# Reading a nanobody interface with an acyl carrier protein

The starting design is a nanobody that lies across a target helix and grips a short neighboring strand with its CDR3 loop. The target is an acyl carrier protein from Pseudoxanthomonas. All structures and binding effects here are computed, and nothing has been measured.

Target sequence: MNEKDRILDRLRTMLQERFDADPNQVTEETKLSQLGVDSILMADMMIDIESDLDFTFKTLDLPKNPSVGDVVRLIQESMQPAG

Starting nanobody: QVQLQESGGGLVQTGGSLRLSCKASGRTDDIDIMAWSRQAPGKQREFVASIYLGGPGAYYSGSVKGRFTVSRDNAKETVYLQMNDLKPEDSAVYYCAAIKIVEPDTRITFQIYWGRGTQVTVSS

Modelled complex:
């Protein structure tokens, strides 16, 4: 299982635990808004995911109405060494 | 810029209570969320609780739900963590965080500020 799939699976677990989202409905294309996750709930989730995956976000900048895939990409970018 | 100062940590017996405070200073008028995390020696930092500053919302991790309460004093820009029925596994450094949510036209940006932490030690 590659890094992206591992991150996605951890996000599915968190979305299920925090927001009761069906993990079978969660793909990279899924919009967080479809799961009832607004910007306030997103902010709560961002703090939790840093702990769960043991990293620090380098940037916390997402497109409006972000997808799960947007969050995965942000996590991946933040886990890369700074150059 | 936001500076956060935690206080109220200390030594307490199992079953006891403790109240932590986090005072925000600097540019605080646009903070949306205040949160508490904790880190025990040799363990990863874990989320404890958060409170939305624009309304009544609060969220708790499963390990503290029912025992801990997060609240806010609007007059002093301070948030509190009331910890009841404390257990040795609650021993950790407790960190406060502040989150600003900025939503320009096509983007959402989250700015997170952390405090220095306050030690809580629960003896058996």
């Amino acid at each position: 299982m590659n890094e992206k799939d591992r991150i996605l699976d951890r996000l599915r677990t968190m979305l299920q635990e925090r927001f009761d989202a069906d993990p079978n409905q969660v793909t990279e294309e899924t919009k967080l808004s479809q799961l009832g996750v607004d910007s306030i709930l997103m902010a709560d989730m961002m703090i939790d995911i840093e702990s769960d995956l043991d990293f620090t976000f380098k940037t916390l900048d997402l497109p409006k109405n972000p997808s799960v895939g947007d969050v995965v990409r942000l996590i991946q970018e933040s886990m890369q060494p700074a150059g | 810029q936001v500076q956060l100062q935690e206080s109220g940590g200390g030594l307490v017996q199992t079953g006891g209570s403790l109240r932590l405070s986090c005072k925000a200073s600097g540019r605080t008028d646009d903070i949306d969320i205040m949160a508490w995390s904790r880190q025990a020696p040799g363990k990863q930092r874990e989320f404890v609780a958060s409170i939305y500053l624009g309304g009544p919302g609060a969220y708790y991790s499963g390990s503290v739900k029912g025992r801990f309460t997060v609240s806010r004093d609007n007059a002093k820009e301070t948030v509190y963590l009331q910890m009841n029925d404390l257990k040795p596994e609650d021993s950790a450094v407790y960190y406060c965080a502040a989150i600003k949510i900025v939503e320009p036209d096509t983007r959402i940006t989250f700015q997170i500020y952390w405090g220095r932490g306050t030690q809580v030690t629960v003896s058996s």

Numbering runs sequentially along each chain, without an antibody scheme. The binder's I33, Y52, I99 and I101 cover the target's helical I40, A43 and I47, while binder S50 hydrogen-bonds to target D44. CDR3 residues T106, I108 and F110 make backbone hydrogen bonds with target K64, L62 and L60, respectively. Each trial modifies the template, meaning the best design so far, and all substitutions are in the binder.

## 1. I108L and F110A

This CDR3 pair is predicted to impair binding. Both backbone bonds survive, but leucine shifts from target K64 to S39 and M42, and alanine gives up the ring's contacts with M42, A43 and M46. That hydrophobic patch is probably left underfilled.

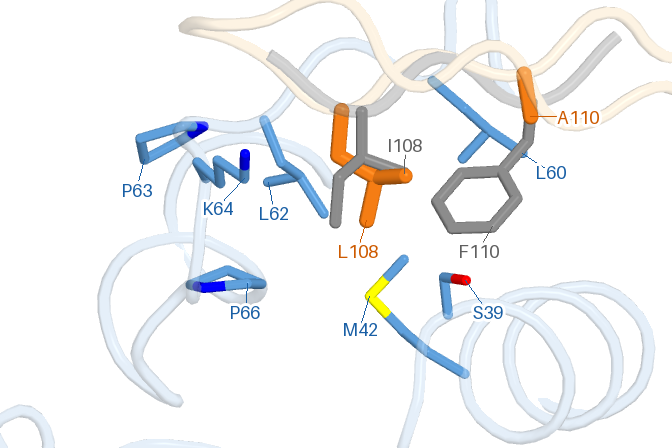
I108L and F110A near target M42, L60 and L62, with old side chains gray, new ones orange and target residues blue. Throughout, dashed lines are the polar contacts of just the one model drawn; only those that persist from model to model count as bonds in the text.

## 2. T106D and I108K

These CDR3 substitutions come out behind in the prediction. The backbone bonds persist, and lysine adds hydrogen bonds to target S39 and the K64 backbone. Placing a positive charge beside K64 may cost more than those bonds return.

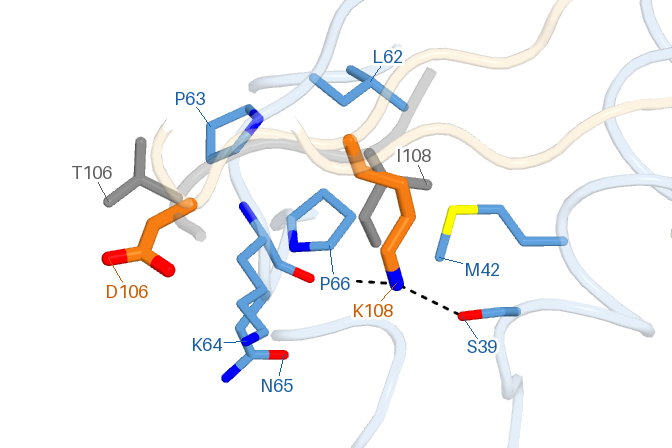
T106D and I108K near target S39, L62 and K64.

## 3. I99Q, D105Y, I108P and F110Y

This CDR3 set is far inferior by the score, with no reliable placement on the target. Proline lacks the amide hydrogen used in backbone pairing, and glutamine puts a polar group where I99 covered target A43 and I47. Either could contribute.

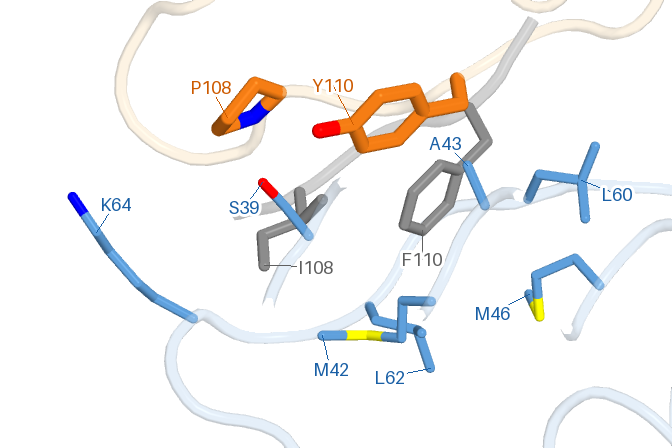
I108P and F110Y, overlaid on the template's pose, near target M42, L60 and L62.

## 4. S50N, Y52D, T106P and F110V

Changing CDR2 and CDR3 together here is predicted to be severely damaging, and the binding geometry becomes uncertain. One possible cause is that aspartate replaces the ring against target I40 with a charge, close to the acidic D44.

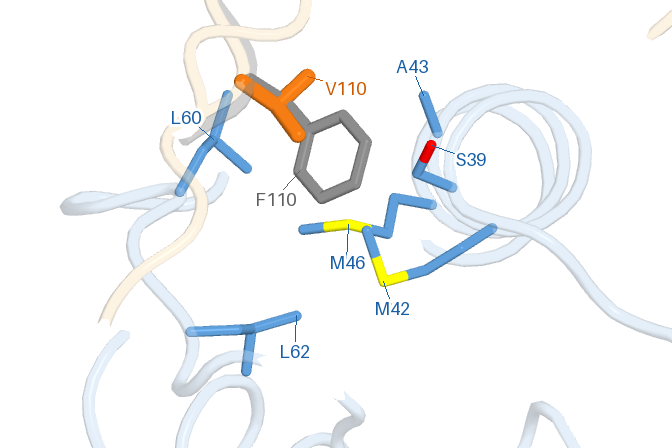
F110V near target A43, M46 and L60.

## 5. Y52I

This CDR2 substitution outperforms in silico and enters the template. Isoleucine still touches target I40, while binder I33 gains A43 and D44, and framework F47 gains target I47. The smaller side chain may let the helix settle closer.

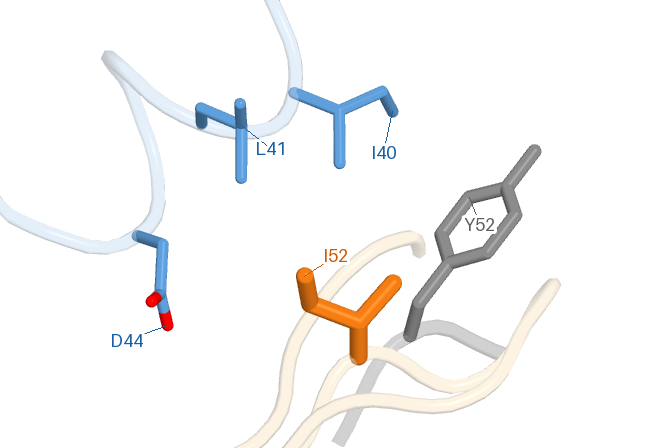
Y52I near target I40, L41 and D44.

## 6. A97F and I112W

These CDR3 aromatics underperform in silico. Phenylalanine presses on target I47, which alanine only grazed, and tryptophan extends beyond L60 to I47 and E50. The added contacts do not explain the loss, though crowding is possible.

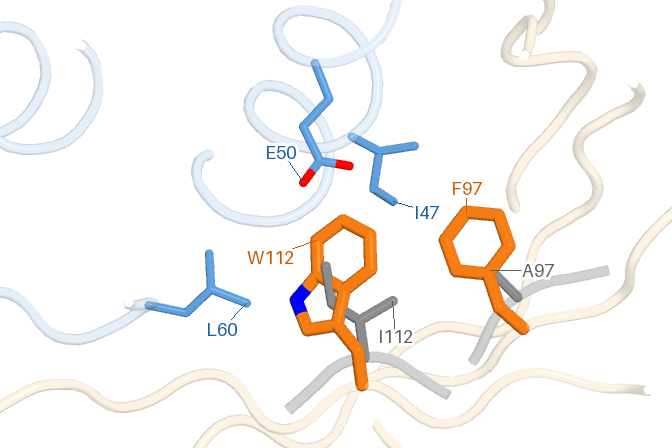
A97F and I112W near target I47, E50 and L60.

## 7. I52Y, D105I, T106D and I108R

Restoring the CDR2 tyrosine alongside these CDR3 changes is predicted to impair binding sharply. Arginine bonds to the target's K64 backbone but loses isoleucine's contact with P66, and framework Q44, R45 and F47 lose their hydrogen bonds to target S51. Undoing trial 5 probably accounts for part of the drop.

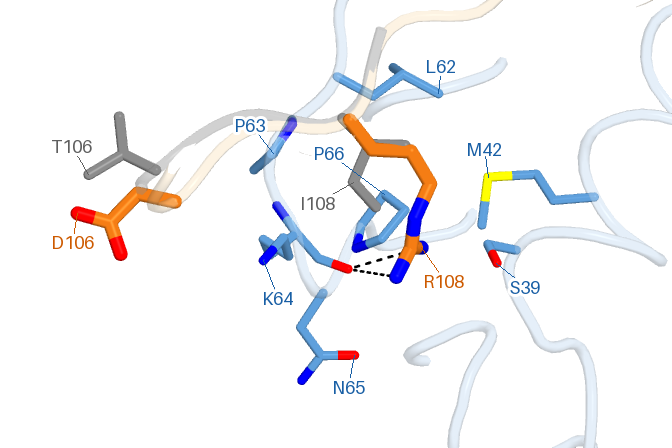
T106D and I108R near target S39, K64 and P66.

## 8. Y59I, A97G, T106I and F110Y

The variant is inferior by the score. In CDR3, tyrosine keeps phenylalanine's contacts and adds a bond to the target's S39 backbone. However, CDR2 position 59 moves from target R18 to D44, and binder I33 loses A43 and D44, suggesting a looser fit on the helix.

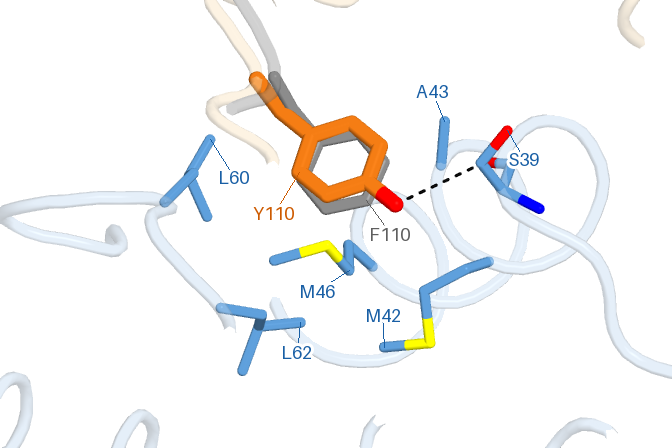
F110Y near target S39, M42 and M46.

## 9. D32I, S50R, I108V and F110M

This combination, spanning all three CDRs, falls far behind in the prediction and yields no dependable pose. Arginine might seem suited to target D44, but it could be too long for the space where serine made its hydrogen bond. The other substitutions may share the blame.

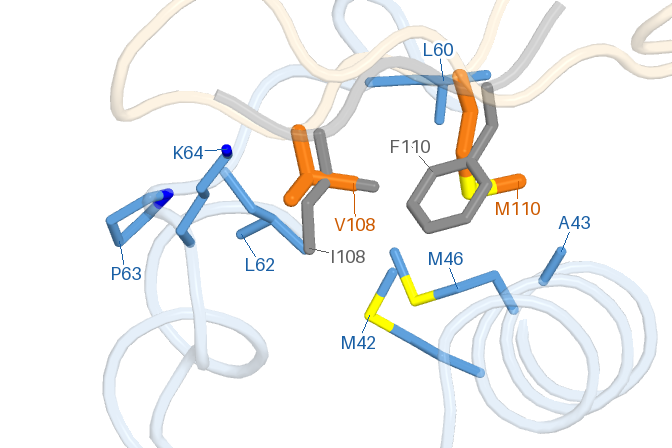
I108V and F110M near target M42, L60 and L62.

## 10. E103T and T106I

This CDR3 pair is predicted to be tolerated, with no clear gain, so the template stays. Position 103 loses its hydrogen bond to target S39, apparently at little cost. Position 106 still bonds to K64 through its backbone, which does not require threonine.

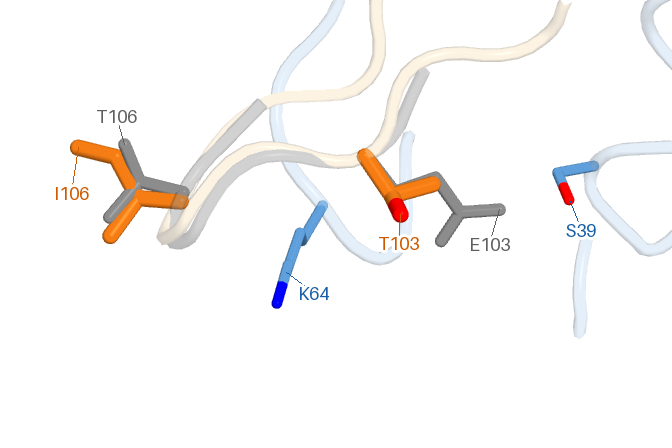
E103T and T106I near target S39 and K64.

## 11. E103P, I108T, T109D and F110D

These CDR3 substitutions underperform badly in silico, leaving no convincing complex. In the template's arrangement, one aspartate would face target D61, formerly threonine's hydrogen-bond partner, and the other would sit against M42, M46 and L60. Repulsion and buried charge are plausible penalties.

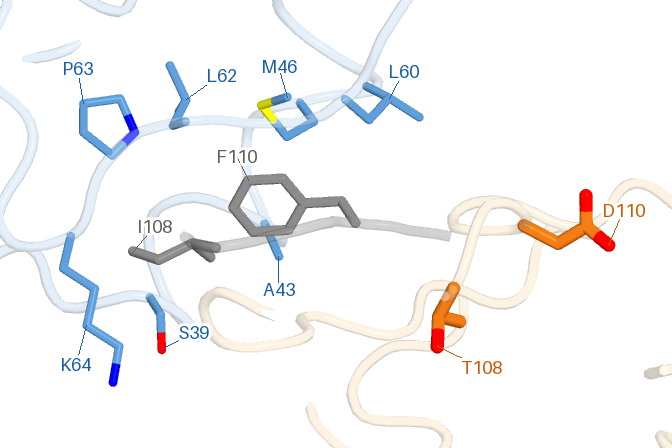
I108T and F110D, overlaid on the template's pose, near target M46, L60 and L62.

## 12. Y59L, D105Y, R107Y and F110L

The prediction puts this variant far behind. CDR2 position 59 still touches target R18, but CDR3 loses the salt bridge from R107 to target D61. Leucine at 110 also loses M42, M46 and the backbone bond to L60, so the grip on the strand appears to loosen.

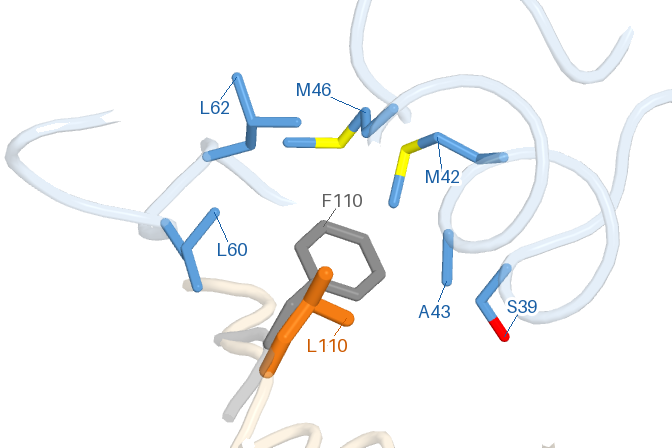
F110L near target A43, M46 and L60.

## 13. I52L

This CDR2 swap is predicted to impair binding. Leucine still meets target I40, while framework Q44 loses a hydrogen bond to target S51. Since tyrosine also trails isoleucine here, shape probably matters as well as hydrophobicity.

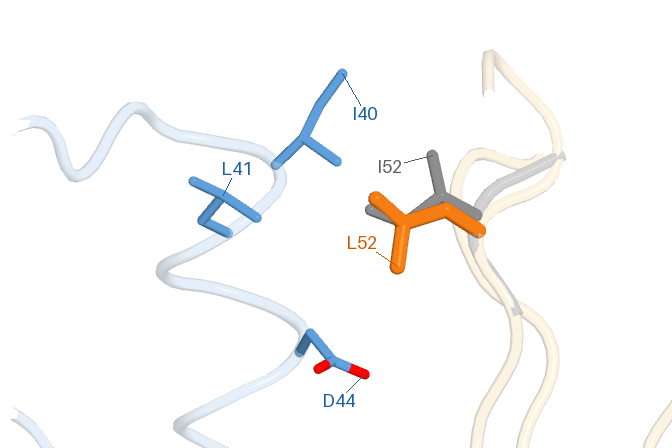
I52L near target I40 and D44.

## 14. P104T and F110I

This CDR3 pair is predicted to be advantageous, and both substitutions join the template. Isoleucine retains target A43, M46 and the L60 backbone bond, while binder I108 takes over contact with M42. Threonine, like proline, only brushes target K64, but binder E103 gains a salt bridge to it. The loop may fit better, though neither substitution can be credited alone.

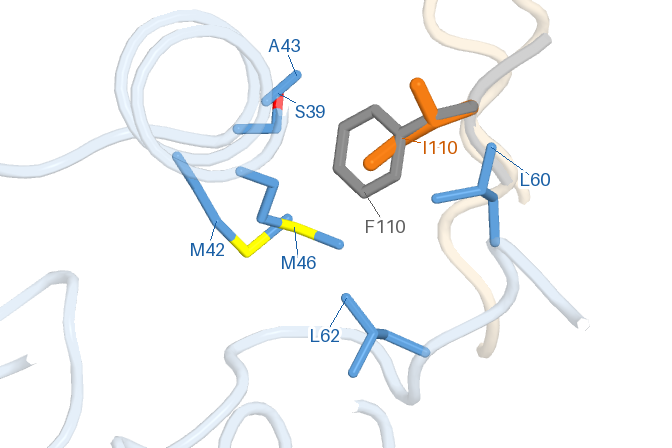
F110I near target M42, A43, M46 and L60.

## 15. Y59V, I99L, I101L and T104V

The set comes out behind in the prediction. Both CDR3 leucines maintain contact with the helix, but valine in CDR2 scarcely reaches target R18 and D44, where tyrosine rested. Binder E103 and I108 also lose target S39, and I108 loses M42, suggesting a shifted loop.

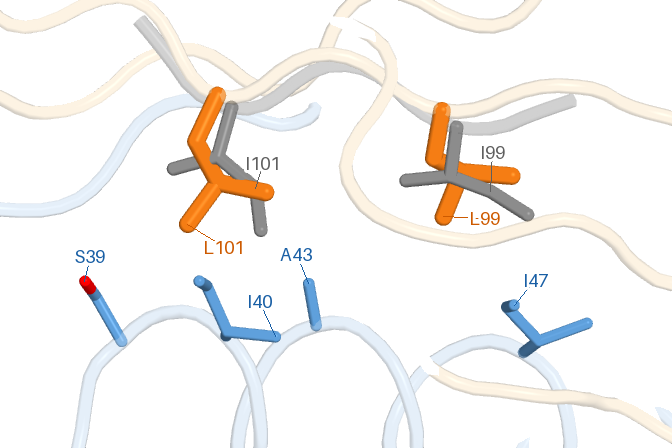
I99L and I101L near target I40, A43 and I47.

## 16. I33A, E103L, I108Q and I110L

These changes are predicted to be strongly damaging. Alanine in CDR1 surrenders nearly all of isoleucine's contact with target I40, A43 and D44, and L103 cannot form the salt bridge to K64. Glutamine adds hydrogen bonds but loses M42 and P66, apparently a poor exchange, even though L110 picks up M42.

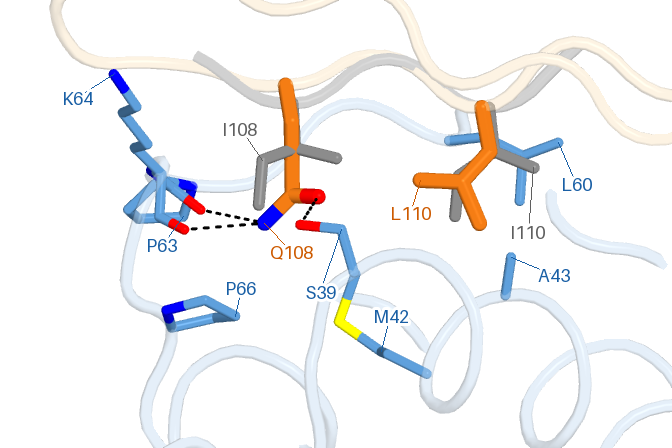
I108Q and I110L near target S39, M42 and K64.

## 17. M34V, G55T, Q111Y and I112Q

This variant is superior by the score and becomes the template. Positions 34 (CDR1), 55 (CDR2) and 111 (CDR3) make no lasting target contact before or after, and glutamine rests on target L60 as isoleucine did. Binder A35 gains target I47, but the contacts explain little of the improvement.

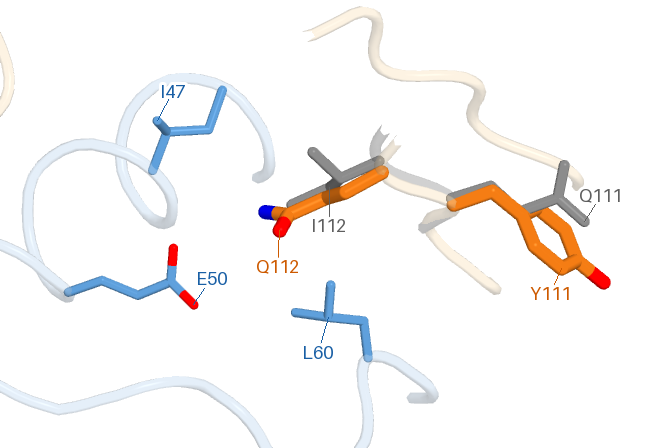
Q111Y and I112Q near target I47, E50 and L60.

## 18. S50L and Q112P

The pair is markedly inferior by the score. Proline in CDR3 still touches target L60, but leucine in CDR2 replaces the hydrogen bond to D44 with a nonpolar contact. Binder I33 also loses A43 and D44, so leucine may both bury an unpartnered charge and push the helix away.

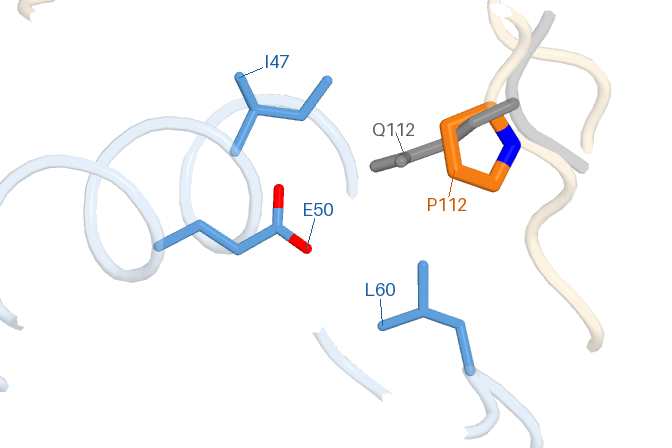
Q112P near target I47, E50 and L60.

## 19. I101V

Shortening this CDR3 side chain leaves predicted binding about the same, and the template keeps isoleucine. Valine holds target S39 and I40 but no longer reaches A43, which binder I33 and I110 also cover in the template.

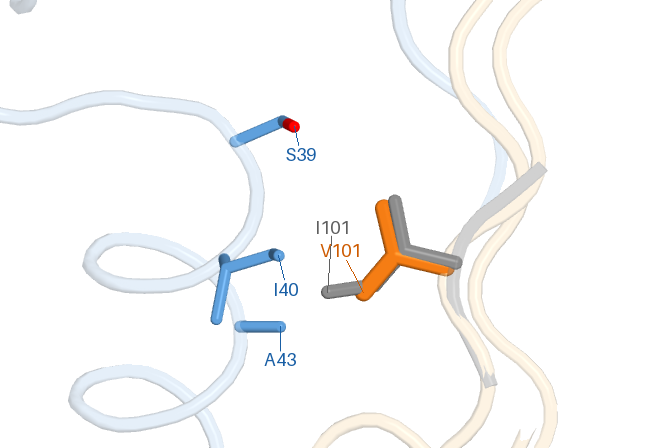
I101V near target S39, I40 and A43.

## What this target wants

The best design comes from trial 17 and is far superior to the start by the score, with a confidently modelled interface. It carries M34V, Y52I, G55T, P104T, F110I, Q111Y and I112Q.

Best design: QVQLQESGGGLVQTGGSLRLSCKASGRTDDIDIVAWSRQAPGKQREFVASIILGTPGAYYSGSVKGRFTVSRDNAKETVYLQMNDLKPEDSAVYYCAAIKIVETDTRITIYQYWGRGTQVTVSS

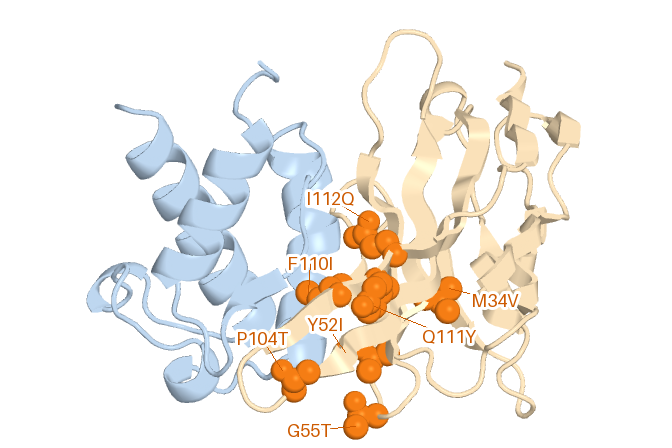
The final complex, with target pale blue, binder pale orange and side chains that differ from the start as orange spheres.

The predictions favor compact hydrophobic side chains over the target's I40, A43 and I47, supplied by binder positions 33, 52, 99 and 101. The clearest preference is at 52, where isoleucine beats tyrosine and leucine, while 101 also accepts valine.

They also favor CDR3 backbone pairing with target L60, L62 and K64, with isoleucines at 108 and 110 covering M42 and M46. Around this core, the best design keeps a small hydrogen-bond donor at 50 for target D44, tyrosine at 59 against R18, and R107 and E103 opposite D61 and K64.

The changes to avoid appear to be polar or charged residues at 108, alanine or aspartate at 110, larger residues at 50, and prolines in the paired backbone. These were tested only in combination, so each warning is an inference.